The target was 5-carboxymethyl-2-hydroxymuconate isomerase from Alphaproteobacteria.

Target sequence: MPHITIEFSKNLDKSLDMQKILQICLTTTKTNGLLDMSIVEARASQVDYGLTIEGEATFLHVKIALFPGRDAVKLATLSKAIHEELAAYANQEMNQTASISTQIVEMDPKFCFHS

Starting antibody Fv, numbered sequentially along each chain: VH: EVQLQQSGAELVRPGALVKLSCKASGFSSSYNIMHWVKQRPEQGLELIGWIFLDDGEAIYDPKFQDKASITADTSSNTAYLQLSSLTSEDTAVYYCARPGPHFQVYWGQGTTLTVSS VL: DIKMTQSPSSMSASLGESVTITCKASRDIKGWLSWYQQKPWKSPKTLIYYTSQLIDGVPSRFSGSGSGQDYSLTISSLESDDTATYYCLQELSLLGTFGSGTKLELK

Modelled complex:
């Protein structure tokens, strides 16, 4: 079962609509065509503390966790598409720059269970 | 500039085979799917199937599994719809459609296929 | 295998009126429904995705709503340019399903 999880810095809470962010992730994933949407879950959590060498972190990071076996180019295409749509949304909504990143993570099926 | 250019109208006899094309230009590499859609005269839209343009993997509606073959030439960014054993039921306008940024869906201009004795 | 029941099949309405078109899915499609407009002699065009989200450039007099199995498209303040056939498309499954279409004519 694919999991889309988002960590975002607290200072984004007033600037971005997290329900809209989740919707963008799900819609982009659907449009991409790689995954069966009936088994995809998306959720977001706020990080209370974050720091960079330049001060308080302003970021949103997406992990797409799924089982191995899919083509690497298709996985990269999915990750890139989600990044592009989220970056476009953030650029429309914010006066400041946020670090936006996306990542594919492959889970070991020997250690994953679902009911 | 995003564009889908479809091949021209076809007039063919029953039992023949035809191959329609749809060339995409101006799309981001992040949007690599092409759909084919059939519309018979005075009837609605039917999804035939879709294909990943990067490797040619295709998915079909069961109703079209034995009628249609969807392929792609990744180097030219062109998708093809091949229809076999043509009958009057295959007379229709055929569209290609492809998603793009901001959840837009781009449609080709349509190709009219006429199957006539 | 998700069936879509779209109604009505056709309708007439006057300029400035409001109309509602409905689609019912054979199972819960969790909001994964789009609305398309096809004007005579033209390719289809997306109006709305994910139940209620307007595509850029679509007038706000088009609105979508619904949940579960039941969805609707409302067109308020009808204009002559709205003469078209409207289709829903369920997108929950890997292979989507169009509704049968609703032909709207302006009196």
């Amino acid at each position: 079962m694919p999991h889309i999880t988002i960590e975002f810095s607290k200072n984004l809470d007033k600037s971005l609509d997290m329900q809209k962010i989740l919707q963008i992730c799900l819609t982009t994933t659907k449009t991409n065509g790689l995954l069966d949407m009936s088994i995809v879950e998306a959720r977001a959590s706020q990080v209370d503390y974050g720091l960079t060498i330049e001060g308080e972190a302003t970021f949103l990071h997406v992990k797409i966790a799924l089982f191995p076996g899919r083509d690497a180019v298709k996985l990269a295409t999915l990750s890139k598409a989600i990044h592009e749509e989220l970056a476009a949304y953030a650029n429309q909504e914010m006066n400041q720059t946020a670090s936006i990143s996306t990542q594919i993570v492959e889970m070991d099926p020997k250690f994953c269970f679902h009911s | 500039e995003v564009q889908l250019q479809q091949s021209g109208a076809e007039l063919v006899r029953p039992g023949a085979l035809v191959k329609l094309s749809c060339k995409a230009s101006g799309f981001s590499s992040s949007y690599n799917i092409m759909h084919w859609v059939k519309q018979r005269p005075e009837q609605g839209l039917e999804l035939i199937g879709w294909i990943f343009l990067d490797d040619g993997e295709a998915i079909y509606d069961p109703k079209f599994q034995d009628k249609a073959s969807i392929t792609a030439d990744t180097s030219s960014n062109t998708a093809y719809l091949q229809l076999s054993s043509l009958t009057s039921e295959d007379t229709a306008v055929y569209y290609c459609a492809r998603p793009g940024p901001h959840f837009q869906v781009y449609w080709g201009q349509g190709t009219t296929l006429t199957v006539s004795s | 295998d998700i069936k879509m029941t779209q109604s009505p099949s056709s309708m007439s309405a006057s300029l400035g009126e409001s109309v509602t078109i409905t689609c019912k899915a054979s199972r819960d499609i969790k909001g994964w429904l789009s609305w398309y407009q096809q004007k005579p002699w033209k390719s289809p065009k997306t109006l709305i995705y994910y139940t209620s989200q307007l595509i850029d450039g679509v007038p706000s007099r088009f609105s979508g709503s619904g949940s579960g199995q039941d969805y609707s498209l409302t067109i308020s303040s009808l204009e002559s340019d709205d003469t078209a056939t409207y289709y829903c498309l369920q997108e929950l499954s890997l292979l989507g399903t169009f509704g049968s279409g609703t032909k709207l004519e302006l009196k």

Every structure described here, and every gain, loss or lack of change, was a computational estimate rather than a measurement.

The first variant, heavy His102Gly in CDR-H3, came out ahead in the prediction and became the baseline. Histidine had hydrogen-bonded to target Glu85 through its backbone, and glycine kept that bond. Heavy Tyr31 gained packing on target Thr28 and Ala81, although heavy Ile33 and light Leu92 lost some. Removing the imidazole may have let the neighbouring loops settle differently.

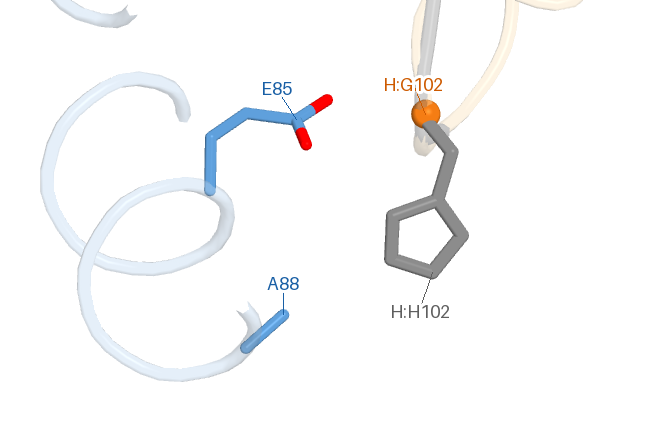
Heavy His102Gly beside target Glu85 and Ala88, with the old side chain in gray, the new in orange and target residues in blue. These views use one predicted model apiece and draw its polar contacts as dashes; the description keeps to bonds found in a majority of the models.

Heavy Ile33Ala, in CDR-H1, ranked far worse and was discarded. Isoleucine had only grazed target Thr31 and Asn32, yet with alanine the complex could not be modelled reliably. Such faint contacts did not explain so large an effect.

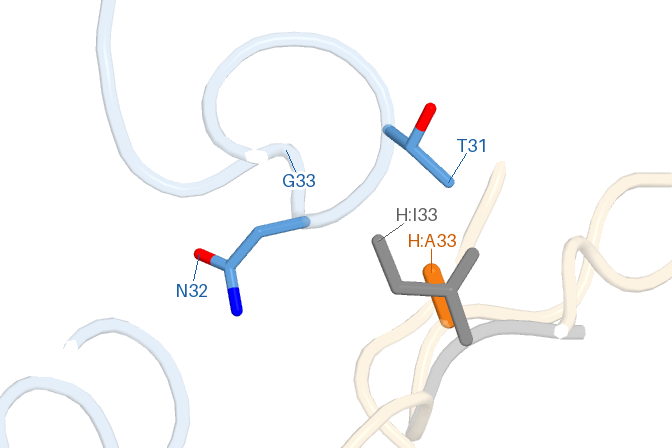
Heavy Ile33Ala with target Thr31, Asn32 and Gly33.

Serine at the same position, heavy Ile33Ser, was predicted to bind worse and was also dropped. It retained just a faint contact with target Thr31. Since both small replacements fell behind, the branched, hydrophobic isoleucine may have supported the surrounding loops.

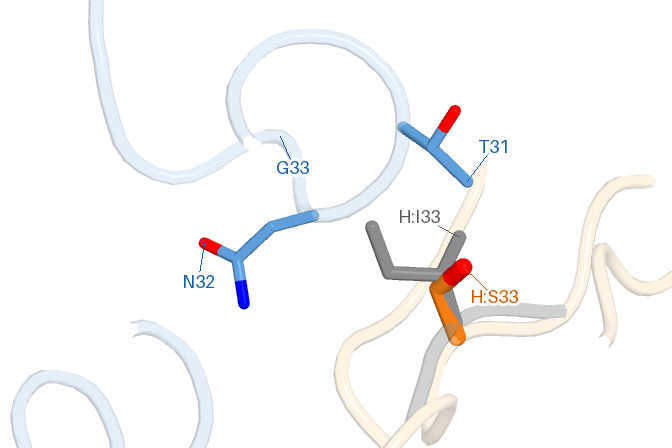
Heavy Ile33Ser with target Thr31, Asn32 and Gly33.

The framework mutation light Tyr49Phe came out behind, leaving the baseline unchanged. Both rings lay against target Thr27, but heavy Tyr31 lost its packing on target Thr28, Thr31 and Ala81. Removing the hydroxyl may have shifted how the antibody sat, though the local contacts did not show how.

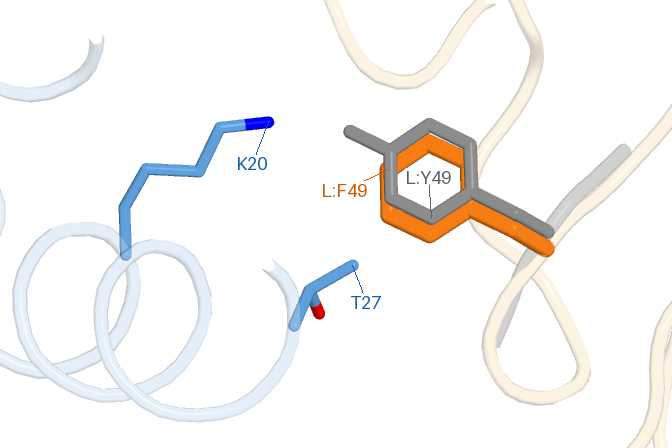
Light Tyr49Phe with target Lys20 and Thr27.

The next variant combined heavy Pro101His with light Trp32Phe and Leu95Ile; it ranked better and became the baseline. In CDR-H3, proline had brushed target Glu85, whereas histidine also reached Glu84 and Ala88. In CDR-L1, the smaller phenylalanine kept tryptophan's packing on hydrophobic target Leu26 and Met37 but gave up Thr27 and Lys30. Light position 95 made no lasting contact in either form. Elsewhere, heavy Phe52, light Glu91 and light Leu92 gained packing on target Gly33, Lys30 and Met37, respectively. No single mutation could be credited.

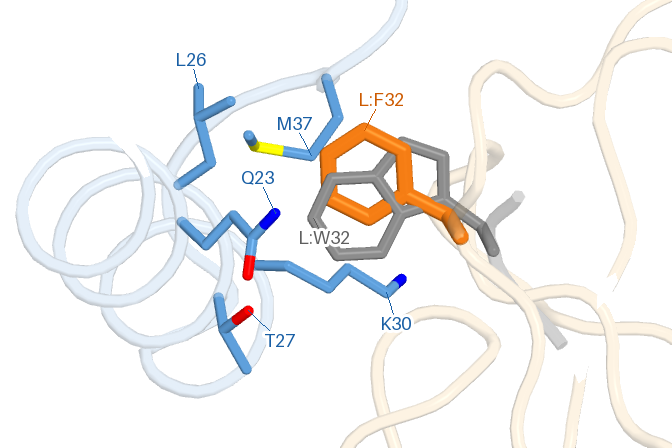
Light Trp32Phe with target Gln23, Leu26, Thr27, Lys30 and Met37.

Light Leu94Lys, in CDR-L3, was predicted to be helpful and was carried forward. Leucine had rested against target Asp36, while lysine hydrogen-bonded to the backbone of target Leu34. A flexible, polar side chain probably suited this loop better than a hydrophobic one beside a carboxylate.

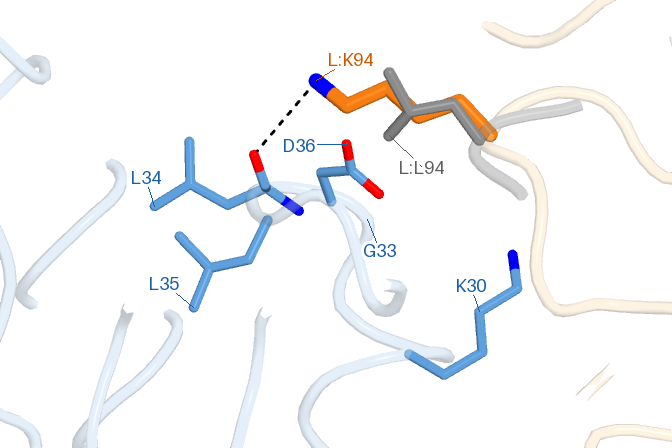
Light Leu94Lys with target Lys30, Gly33, Leu34, Leu35 and Asp36.

Shortening an acid in CDR-H2, heavy Glu57Asp, proved harmless in the prediction but brought no gain, so glutamate stayed. Both residues formed a salt bridge with target Lys74, whose flexible side chain could presumably accommodate either length.

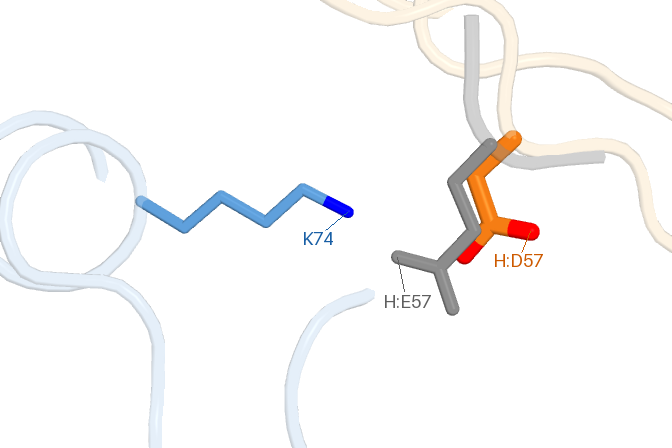
Heavy Glu57Asp with target Lys74.

Together, heavy Phe52Leu, Glu57Gln and Gly102Asp came out far behind and were not kept. Phenylalanine had packed against target Gly33 and Lys74, but leucine only skimmed Asn32 and Lys74. Glutamine replaced the salt bridge to target Lys74 with a hydrogen bond. Aspartate preserved the backbone bond to target Glu85 while placing a negative charge beside it, and light Leu92 lost contact with target Ser38. Poorer packing, a lost charge pair and repulsion were all plausible causes, but could not be separated.

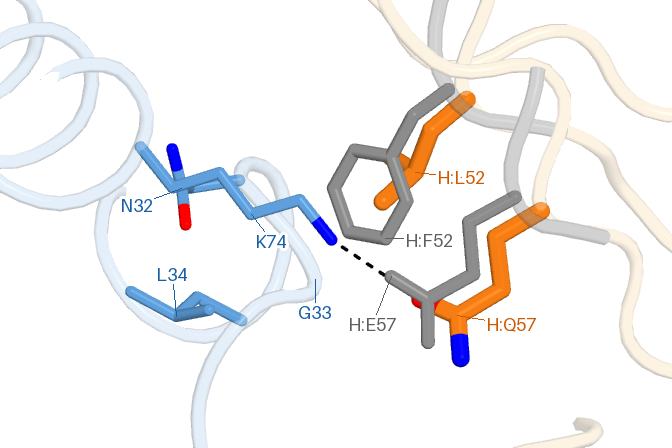
Heavy Phe52Leu and Glu57Gln with target Asn32, Gly33, Leu34 and Lys74.

With heavy Ser30Thr, in CDR-H1, the ranking hardly moved, and serine was retained. Threonine preserved the packing on target Ala81 and the side-chain hydrogen bond to Glu84, but lost the Lys80 contact and the backbone bond to Glu84. New packing by heavy Ile33 on target Asn32 and heavy His101 on target Glu85 may have compensated.

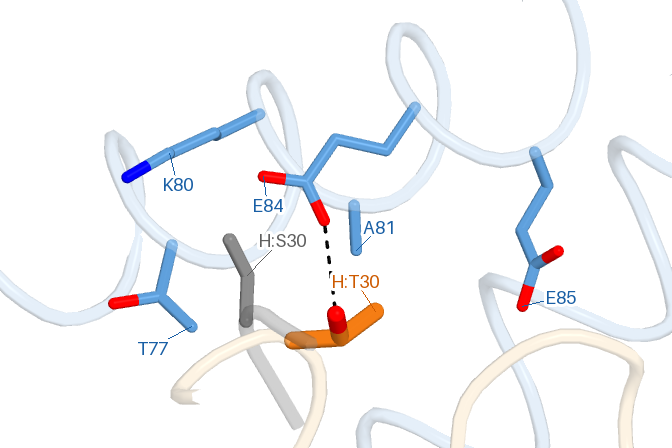
Heavy Ser30Thr with target Thr77, Lys80, Ala81, Glu84 and Glu85.

Heavy Ser30Lys was predicted to be harmful and was set aside. Lysine exchanged serine's hydrogen bonds for salt bridges with target Glu84 and Glu85, but heavy Gly102 lost its backbone bond to Glu85, and light Leu92 its contact with target Ser38. Despite the complementary charge, a long side chain seemed to disturb an arrangement that small hydroxyl residues allowed.

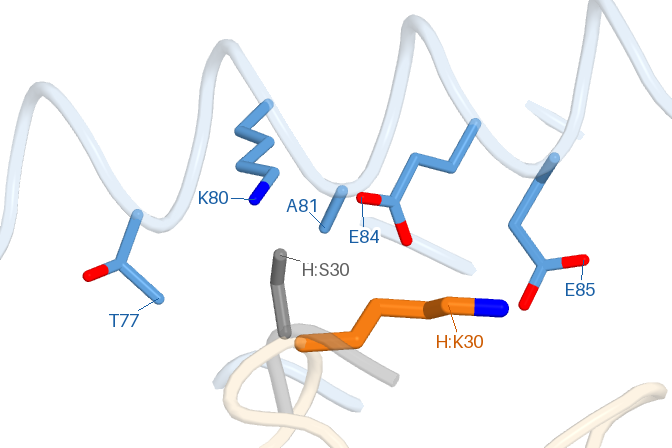
Heavy Ser30Lys with target Thr77, Lys80, Ala81, Glu84 and Glu85.

Heavy Pro99Ser, in CDR-H3, ranked level with the baseline and was not adopted. Proline's packing on target Thr31 dwindled to a slight touch, and heavy Tyr31 lost contact with target Asn32. Neither contact appeared essential.

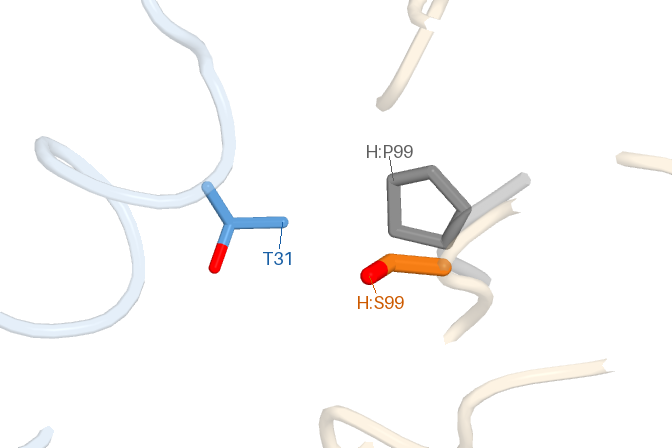
Heavy Pro99Ser with target Thr31.

A variant carrying heavy Phe52Ala, Pro99Thr and Gly100Pro ranked far worse and was discarded. These positions had previously met target Gly33 and Lys74, Thr31 and, faintly, Glu85; afterwards no dependable binding arrangement emerged. Removing the aromatic ring could have left a gap, and replacing glycine with proline could have distorted CDR-H3, but neither effect was isolated.

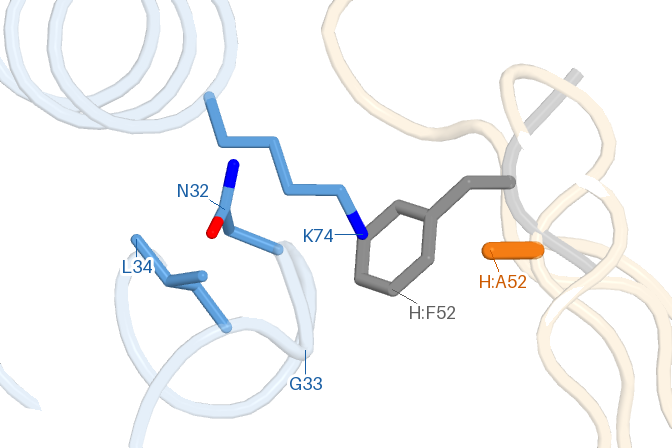
Heavy Phe52Ala with target Asn32, Gly33, Leu34 and Lys74.

Light Tyr49Trp was predicted to bind better and became the baseline. By this stage, tyrosine hydrogen-bonded to target Lys20 as well as packing on Thr27. Tryptophan gave up that bond but spread across target Gln23, Ile24 and Thr27. Broader coverage of the helix probably outweighed the lost hydroxyl, a compensation that phenylalanine had not offered.

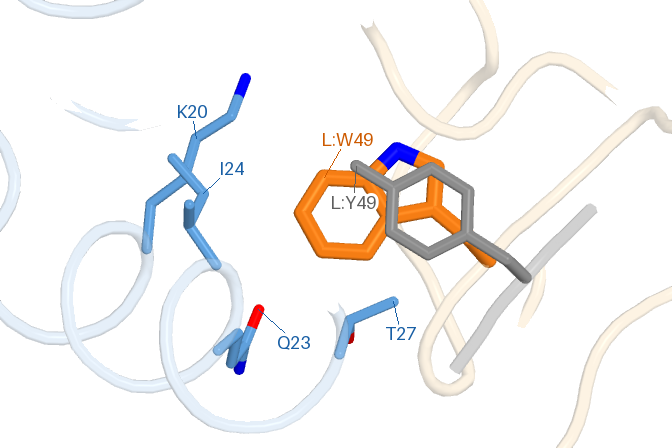
Light Tyr49Trp with target Lys20, Gln23, Ile24 and Thr27.

Next door in CDR-L2, light Tyr50Leu fell far behind in the prediction, and tyrosine stayed. The ring had covered target Gln23 and Leu26, whereas leucine reached only Gln23. Heavy Tyr31 lost packing on target Thr28 and Asn32, and heavy Ser30 its backbone bond to target Glu84, despite new hydrogen bonds from heavy Ser29 to target Lys80 and light Glu91 to target Lys30. The tyrosine may have helped position both chains.

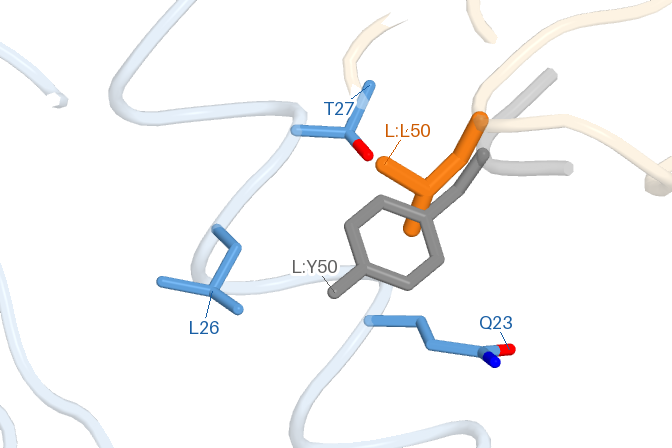
Light Tyr50Leu with target Gln23, Leu26 and Thr27.

Heavy Phe103Tyr, combined with light Tyr50Asn and Ser93Leu, was predicted to bind far worse and was not kept. In CDR-H3, tyrosine retained packing on target Thr27, Thr28 and Glu85, but traded that on Ile24 for hydrogen bonds to its backbone and to Thr28. Asparagine bonded to target Thr27 instead of covering Gln23 and Leu26, and leucine lost serine's backbone bond to target Lys30. Heavy His101 gained a bond to target Glu85, but heavy Asp54 lost its salt bridge to target Lys74, and light Trp49 its packing on target Ile24. The result echoed the earlier removal of light Tyr50, although any of the mutations could have contributed.

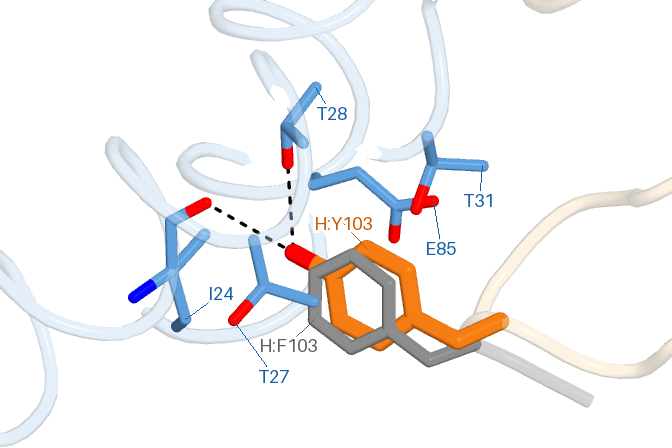
Heavy Phe103Tyr with target Ile24, Thr27, Thr28, Thr31 and Glu85.

The best design therefore carried heavy Pro101His and His102Gly with light Trp32Phe, Tyr49Trp, Leu94Lys and Leu95Ile. It ranked far better than the start, with a confidently predicted interface.

Final sequence: VH: EVQLQQSGAELVRPGALVKLSCKASGFSSSYNIMHWVKQRPEQGLELIGWIFLDDGEAIYDPKFQDKASITADTSSNTAYLQLSSLTSEDTAVYYCARPGHGFQVYWGQGTTLTVSS VL: DIKMTQSPSSMSASLGESVTITCKASRDIKGFLSWYQQKPWKSPKTLIWYTSQLIDGVPSRFSGSGSGQDYSLTISSLESDDTATYYCLQELSKIGTFGSGTKLELK

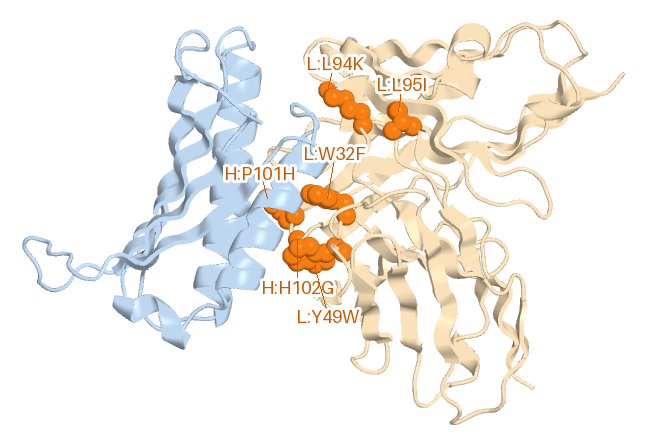
The whole final complex, with the target in pale blue, the binder in pale orange and the side chains that differ from the start as orange spheres.

Overall, the predictions favored aromatic coverage of the target helix bearing Gln23, Ile24, Leu26, Thr27 and Thr28, supplied by light Phe32, Trp49 and Tyr50 and heavy Tyr31 and Phe103. Target Lys74 was met by heavy Phe52 and nearby acids, ultimately heavy Asp54 and Asp55. Near target Glu84 and Glu85, the preference was for small hydrogen-bonding residues: serine or threonine at heavy 30 and glycine at heavy 102. Lysine was favored over leucine at light 94, although its bond was not evident in the final model.

The predictions argued against shrinking heavy Ile33 or light Tyr50, and against phenylalanine at light 49 or lysine at heavy 30. Less certainly, since these changes came only in combinations, they discouraged removing the ring of heavy Phe52, placing an acid beside target Glu85 or putting proline at heavy 100. New hydrogen bonds and salt bridges brought no predicted benefit when established contacts elsewhere were lost with them.